A phenylalanine in a surface loop of the pyridoxal phosphate homeostasis protein from a Candidatus Diapherotrites archaeon offers its ring to a 74-residue helical minibinder. The structures and outcomes that follow are computational predictions of this interface, not measurements.

Target sequence: MSSNLQNITAQIDASCSKVGRTPNVSILAATKGRSIEQIKEAASLGITLFGENYLQEAEKKITAFPNMEWHFIGHLQSNKAKKAVELFNCIQSVDSAKLASKISDAAEKPFPIFLEVNIGSEESKFGVLPENIPSFYNEVKDLPNLAIRGLMCMAPFIDKEQTRSYFQNMKQLAQQLSLKELSMGMSNDYPIAIEEGATIVRLGTVLFGAR

Starting binder: MTDEEFRRLARRLIRKAYGDSRADAISDSYLRKFSRFLTDEEMEEFASGGKPGERRFYRALEQFYYDNGPEFLR

The two are predicted to dock like this:
Amino acid sequence: MSSNLQNITAQIDASCSKVGRTPNVSILAATKGRSIEQIKEAASLGITLFGENYLQEAEKKITAFPNMEWHFIGHLQSNKAKKAVELFNCIQSVDSAKLASKISDAAEKPFPIFLEVNIGSEESKFGVLPENIPSFYNEVKDLPNLAIRGLMCMAPFIDKEQTRSYFQNMKQLAQQLSLKELSMGMSNDYPIAIEEGATIVRLGTVLFGAR
Amino acid sequence: MTDEEFRRLARRLIRKAYGDSRADAISDSYLRKFSRFLTDEEMEEFASGGKPGERRFYRALEQFYYDNGPEFLR
Repeated sequence: MSSNLQNITAQIDASCSKVGRTPNVSILAATKGRSIEQIKEAASLGITLFGENYLQEAEKKITAFPNMEWHFIGHLQSNKAKKAVELFNCIQSVDSAKLASKISDAAEKPFPIFLEVNIGSEESKFGVLPENIPSFYNEVKDLPNLAIRGLMCMAPFIDKEQTRSYFQNMKQLAQQLSLKELSMGMSNDYPIAIEEGATIVRLGTVLFGAR
Repeated sequence: MTDEEFRRLARRLIRKAYGDSRADAISDSYLRKFSRFLTDEEMEEFASGGKPGERRFYRALEQFYYDNGPEFLR
């Protein structure tokens, strides 16, 4: 794992240098299907930001590592919002006013969220359509106990060389709303995502190795 | 569900969202690796069908694809 992290750090620096940006990129370790021992190794190497997709699996890991920062990156049903707020430090998958309202109701202080964008405009996918993001933001920005950090997406199921335009659209949406953070880019496309302004990259296989 | 049942379900859903060319190009080996990426809960959700299960399938597929690389799609 140590050499993987060195290579990732070097690639982050190279991608930032290529476009003249400050290397203000956080590594989120995607722990879906990873063991407690793998998480412990990542933590020992200085990783402090972790992401999980399912509440039940995540609860065991969060309980084992309560001092780490945990983000929920899976699809969250509105009736699970209270549990997610209790377990996690941030929810990156907010894609409805109903969910945002449930998080607002459950939180006792400003709770960090990202708004999930269906950047490919695919009917079969989660996330808010790009054209609806400004109205969605305005609908939820004034709810009590929410802190909207930025936007999140996953690129469509396409060749990685074609993902740049989607990440460019994410950057444009965030700029339009004066949002500073972009959670986008995974093991195969995080260099391109960083070139287009990603501030959080969500890394599984490139960090932990193949399953 | 069985490996064969999963591969049939997966190709059907990939064809529905991404077309014949993408569905036909994905190998059985790739789909086997994808199934190992999934939890038992995800497999049960996908087997039950319906629109919420389909959207969770596509999210899991995209996560697997961008986490493991495109070389498994050819």

That ring is the target's Phe157, and the binder's Tyr18, Arg22, Ile26, Leu61, Tyr65 and Leu73 gather around it. Helix 5 of the binder runs across the neighbouring loops. Each variant below carries several swaps in the binder and is compared with the template, the best design so far.

With p.Lys55 replacing arginine and two further changes in helix 5, the first variant reads p.Arg55Lys/p.Gln63Ser/p.Tyr66Trp, and predicted binding improves. Like the tyrosine before it, Trp66 packs against the target's Ala155, Pro156 and Met186 and hydrogen-bonds to the loop backbone, but its larger ring also reaches the side of Lys160 and Asn188. This broader fit probably outweighs the hydrogen bond to the target's Asn53 that Ser63 gives up. Lys55 keeps the arginine's contacts. This variant becomes the template.

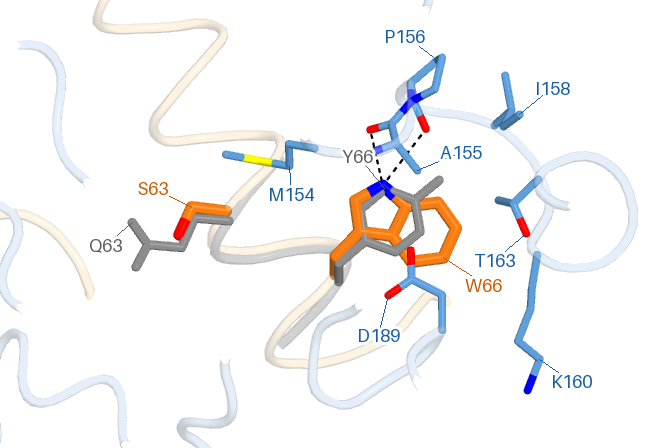
The p.Tyr66Trp/p.Gln63Ser swaps near the target's Met154, Ala155, Pro156 and Lys160, with old side chains gray, new ones orange and target residues blue. Each close-up shows one of several predicted models, with close polar atoms joined by dashes; the text follows the consensus of the predictions, so the two can differ.

The p.Lys55Arg/p.Arg56Glu/p.Arg59His/p.Leu61Phe variant is predicted to bind about as tightly as the template, which is retained. In helix 5, His59 loses the arginine's salt bridge to the target's Glu116 and its hydrogen bond to the Ile73 backbone. New packing by Glu62 on the target's Phe157 and by Trp66 on its Met154 may compensate.

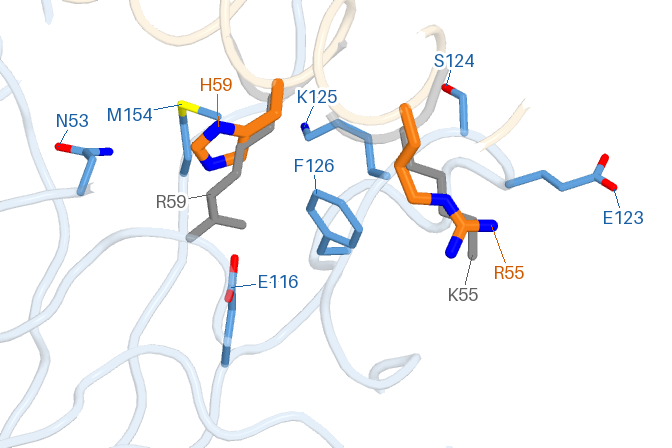
The p.Arg59His/p.Lys55Arg swaps beside the target's Glu116, Ser124 and Phe126.

Introducing p.Arg56Gly/p.Arg59His weakens predicted affinity. Gly56 has no side chain to rest on the target's Phe126. His59 still touches the target's Phe126 and Met154, but in this setting misses Ile73, Gly74, His75 and Glu116. No new contact offsets these losses.

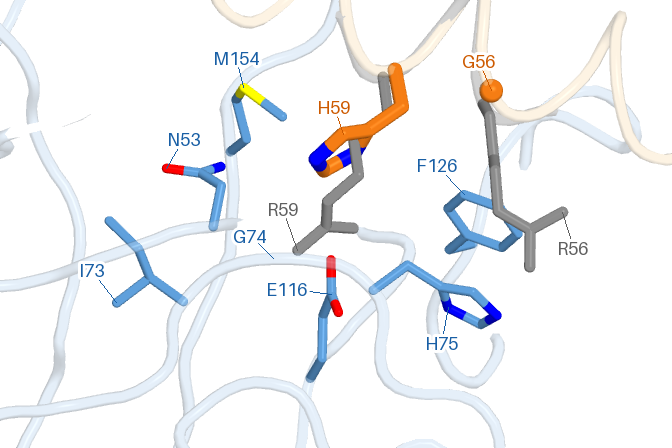
The p.Arg59His/p.Arg56Gly swaps with the target's Ile73, His75, Glu116 and Phe126.

For p.Trp66Met/p.Gly69Ser, the model gives impaired binding. Methionine is hydrophobic but narrower than tryptophan, and it lacks the ring NH that can donate a hydrogen bond. Met66 loses the bonds to the target's Ala155 and Pro156 backbone, along with packing on Lys160, Thr163 and Asp189. Position 69, in helix 6, only grazes the target either way, so the lost ring is the likelier cause.

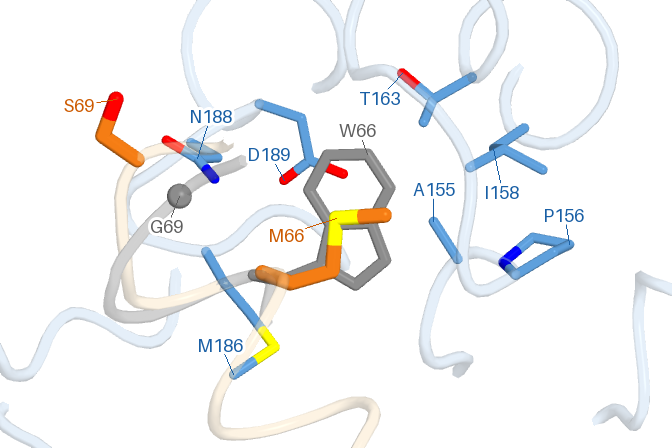
The p.Trp66Met/p.Gly69Ser swaps near the target's Ala155, Pro156, Met186 and Asn188.

The predicted affinity of p.Arg56Val/p.Arg59Ile/p.Trp66Ser comes out far behind the template's. No reliable bound arrangement emerges, so new contacts cannot be described. The swaps remove the tryptophan and the salt bridge to the target's Glu116 together, plausibly leaving helix 5 too little to hold.

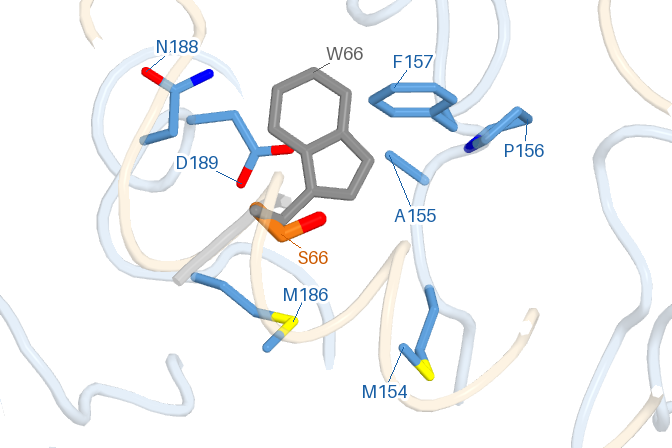
The p.Trp66Ser swap with the target's Met154, Ala155, Pro156 and Met186.

With p.Arg22Asp/p.Glu42Arg/p.Tyr65Phe/p.Trp66Leu, modelled binding weakens sharply. Asp22, in helix 2, loses hold of the target's Phe157. Phe65 lacks the tyrosine hydroxyl and no longer bonds to the target's Ile158 backbone, while Leu66 covers little of the tryptophan's footprint. In helix 4, Arg42 trades a salt bridge with the target's Lys32 for one with Glu57. Three of the swaps thus loosen the grip on the same target loop.

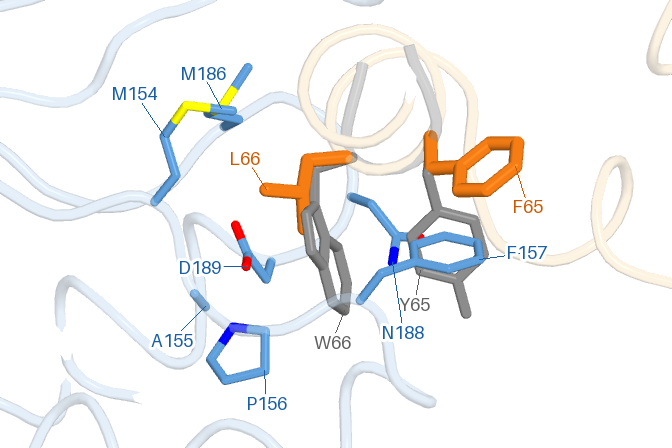
The p.Trp66Leu/p.Tyr65Phe swaps near the target's Met154, Phe157 and Met186.

The p.Glu42Gly/p.Lys55Glu/p.Tyr65Asp variant is predicted to bind far less tightly than the template, and its placement on the target is uncertain. Gly42 cannot pair with the target's Lys32, and Asp65 puts a charge where a ring lay against its Phe157 and Ile158. Either could contribute, as could the charge reversal at position 55.

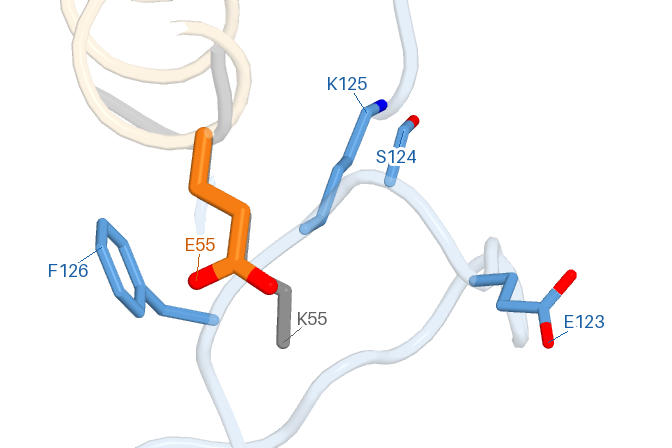
The p.Lys55Glu swap, laid onto the template's pose, beside the target's Ser124, Lys125 and Phe126.

Introducing p.Ile14Thr/p.Arg22Phe/p.Glu42Tyr lowers predicted affinity. Phe22 still packs on the target's Phe157 but cannot hydrogen-bond to its backbone. Tyr42 likewise keeps packing on the target's Tyr54 while losing the hydrogen bond to it and the salt bridge to Lys32. Thr14, in helix 1, gives up only a marginal contact. The rings apparently do not make up for the lost polar interactions.

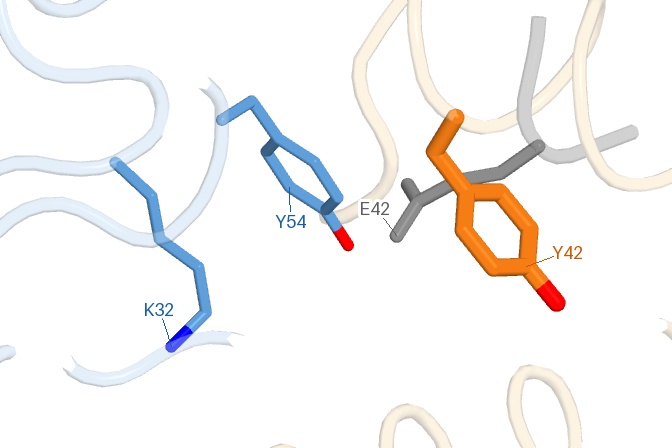
The p.Glu42Tyr swap with the target's Lys32 and Tyr54.

For p.Pro52Leu/p.Arg59Met/p.Ser63Asn/p.Asp67Gln, all in helix 5, computed binding is essentially unaltered, and the template stays. Met59 loses the arginine's polar contacts, but Leu52 gains packing on the target's Phe126, and Asn63 on its Met154 and Met186. Gln67 preserves the aspartate's hydrogen bonds to the target's Ser187 and the Gly204 and Thr205 backbone, suggesting that this site needs hydrogen bonding more than charge.

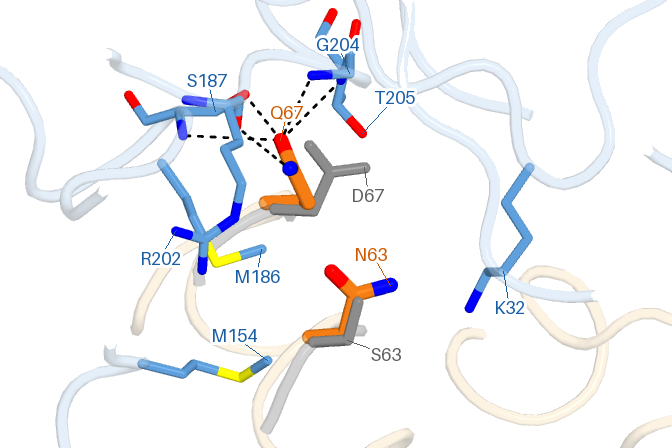
The p.Asp67Gln/p.Ser63Asn swaps among the target's Met154, Met186, Ser187, Gly204 and Thr205.

The predicted affinity of p.Glu62Leu/p.Asn68Glu comes out ahead. In helix 5, Glu62 formed a salt bridge with the target's Lys125 but sat close to the like-charged Glu122. Leucine removes both interactions and packs on the target's nonpolar Met154, Pro156 and Phe157, which seems a better match. In the following loop, Glu68 keeps a hydrogen bond to the target's Thr205 and adds a salt bridge to Arg211. Both swaps enter the template.

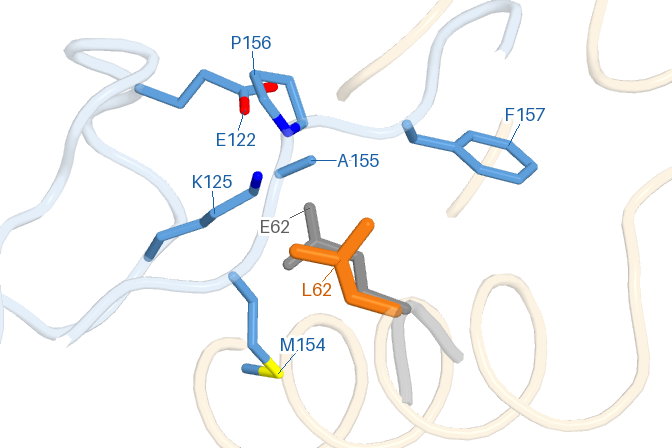
The p.Glu62Leu swap with the target's Glu122, Lys125, Met154, Pro156 and Phe157.

With p.Arg22Lys/p.Tyr65Glu, predicted binding weakens. Lys22 exchanges packing on the target's Phe157 for a hydrogen bond to its backbone. Glu65 still touches that phenylalanine but loses both the packing and the hydrogen bond at the target's Ile158, which also slips away from Trp66. The tyrosine's combination of ring and hydroxyl appears hard to replace.

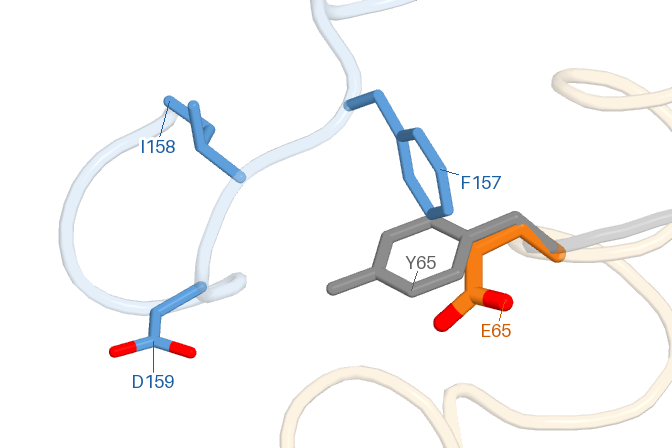
The p.Tyr65Glu swap beside the target's Phe157, Ile158 and Asp159.

The p.Glu45Asn/p.Arg59Val/p.Leu62Ala variant is expected to bind much less tightly than the template. Val59 reaches only the target's Phe126, and Ala62 is too short to cover its Pro156 and Phe157. Position 45, in helix 4, had little contact to lose. Shrinking two side chains on one face of helix 5 probably leaves the middle of the interface underfilled.

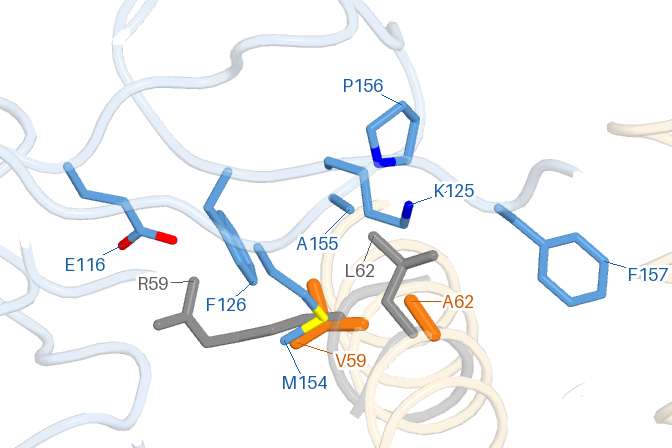
The p.Arg59Val/p.Leu62Ala swaps near the target's Glu116, Phe126, Met154 and Phe157.

Introducing p.Tyr18Gln/p.Tyr65Val reduces modelled affinity. Gln18, in helix 1, stays against the target's Phe157 and gains a hydrogen bond to Glu122. Val65, however, loses the target's Ile158 altogether, as phenylalanine and glutamate did, suggesting that a hydrophobic side chain alone is insufficient here.

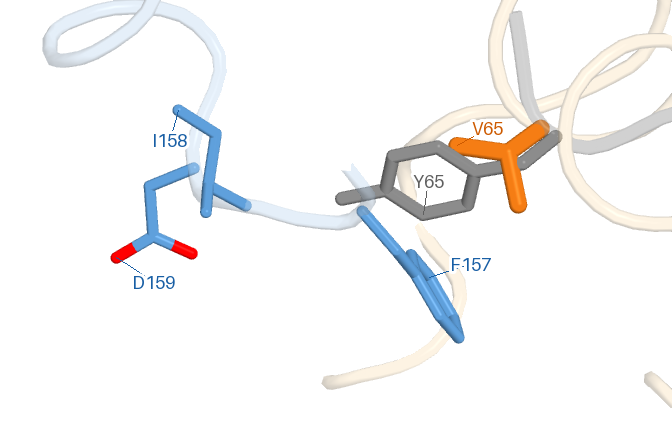
The p.Tyr65Val swap with the target's Phe157 and Ile158.

For p.Arg22Leu/p.Glu68Gln, the model gives about the same binding, so the template is kept. Leu22 packs on the target's Phe157 as the arginine did. Gln68 retains its contacts with the target's Thr205 but loses the salt bridge to Arg211, which therefore seems dispensable.

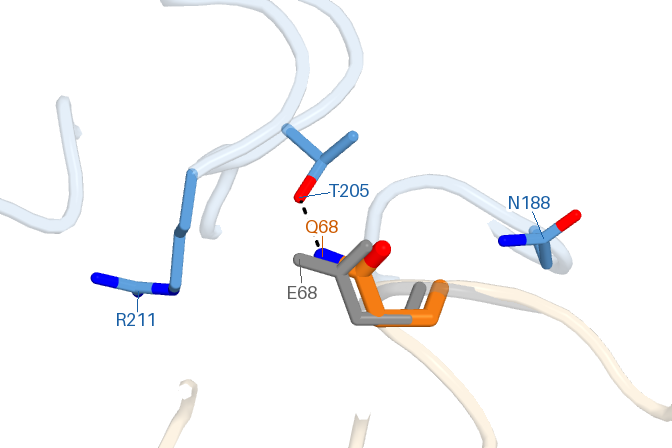
The p.Glu68Gln swap near the target's Asn188, Thr205 and Arg211.

The predicted affinity of p.Lys55Arg/p.Arg56Ala/p.Trp66Tyr/p.Glu68His comes out behind. Tyr66 still hydrogen-bonds to the target's loop backbone but gives up packing on Ile158, Lys160 and Asn188. His68 loses the target's Thr205 and Arg211, Ala56 its His75, and Arg55 its Ser124. The result is consistent with a preference for tryptophan, though the cost may be shared.

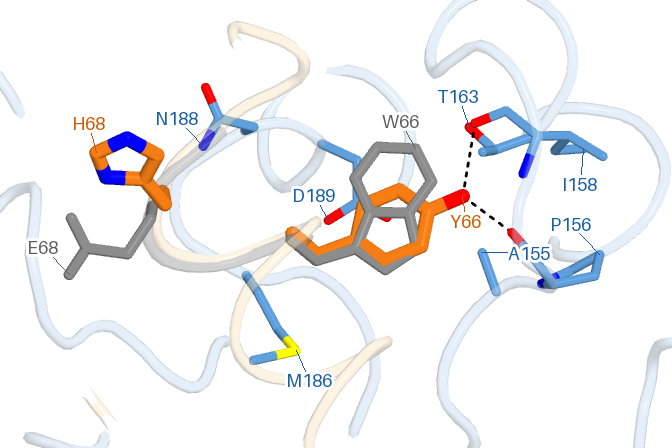
The p.Trp66Tyr/p.Glu68His swaps with the target's Pro156, Ile158, Met186 and Asn188.

With p.Arg59Met/p.Leu62Trp, computed binding falls steeply. Met59 loses the bonds to the target's Ile73 and Glu116, but it did so earlier without a net penalty, which casts suspicion on Trp62. That ring misses the target's Pro156, while the binder's Leu61 and Tyr65 lose packing on the same loop. Its bulk may keep the helix from seating properly.

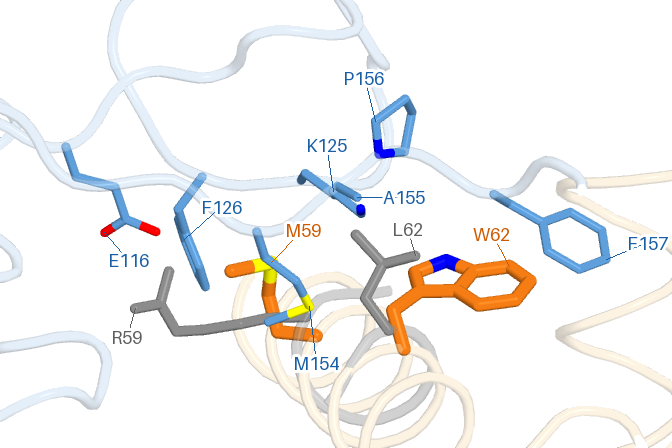
The p.Arg59Met/p.Leu62Trp swaps among the target's Lys125, Phe126, Met154 and Phe157.

The p.Ile26Met/p.Phe37Arg/p.Pro52Glu/p.Pro70Ala variant is predicted to bind more tightly and becomes the template. Glu52, in helix 5, adds a hydrogen bond to the target's His75 and packing on Phe126. Met26 and Ala70 keep their predecessors' contacts. In helix 3, Arg37 gains a backbone hydrogen bond to the target's Lys32 but lies near the like-charged Arg211, and Glu68 loses its polar contacts. These mixed changes do not fully explain the gain, and replacing two prolines may also help the helices.

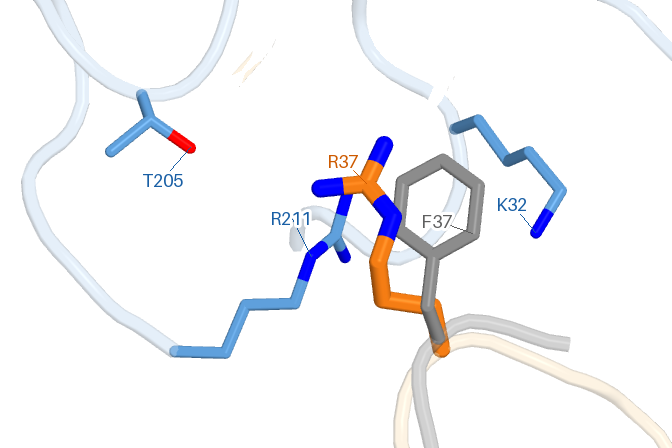
The p.Phe37Arg swap beside the target's Lys32, Thr205 and Arg211.

Introducing p.Arg56Gly/p.Arg59His into this template improves predicted affinity, and both swaps are kept. The same pair was unfavorable earlier, but His59 now hydrogen-bonds to the target's Glu116 and packs on Gly74, His75, Phe126 and Met154. Gly56 makes only slight contact. The intervening swaps may have let the histidine sit differently, showing how an outcome can depend on its background.

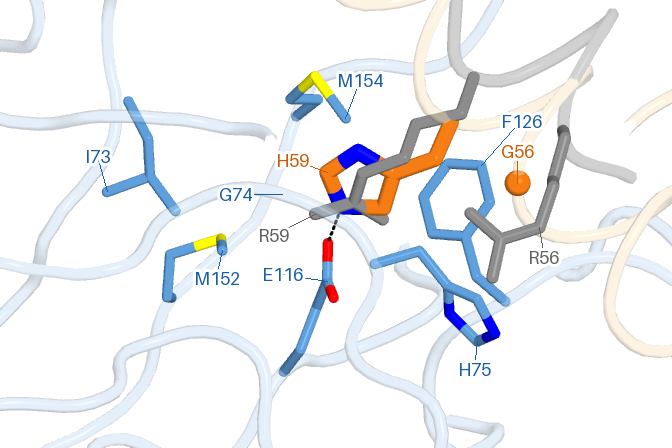
The p.Arg59His/p.Arg56Gly swaps with the target's Gly74, His75, Glu116, Phe126 and Met154.

This variant is the best overall, with a confidently modelled interface and far stronger predicted binding than the starting design.

Final binder: MTDEEFRRLARRLIRKAYGDSRADAMSDSYLRKFSRRLTDEEMEEFASGGKEGEKGFYHALLSFYWDEGAEFLR

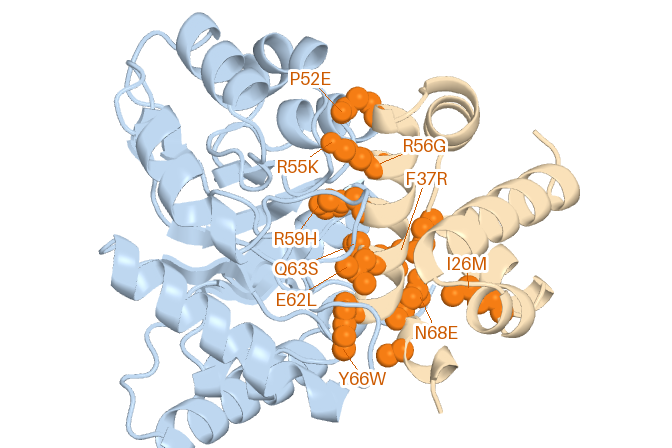
The final complex, with the target pale blue, the binder pale orange and side chains that differ from the start shown as orange spheres.

The predictions favor a binder that grips the target's loop from Met154 to Ile158 with helix 5. That means tryptophan at binder position 66 for broad packing and backbone hydrogen bonds, tyrosine at 65 to reach the target's Ile158, and a medium-sized hydrophobic residue such as leucine at 62. Position 59 suits histidine or arginine when it can reach the target's Glu116, and 67 suits a hydrogen-bonding residue facing its Ser187, Gly204 and Thr205. At the edges, the models favor Glu42 opposite the target's Lys32 and Glu52 beside its His75.

Since the swaps came in groups, these preferences are inferences. The predictions argue against smaller residues at 66, loss of the tyrosine at 65, alanine or tryptophan at 62, valine or isoleucine at 59, and acidic side chains at 22 or 65, against the target's Phe157.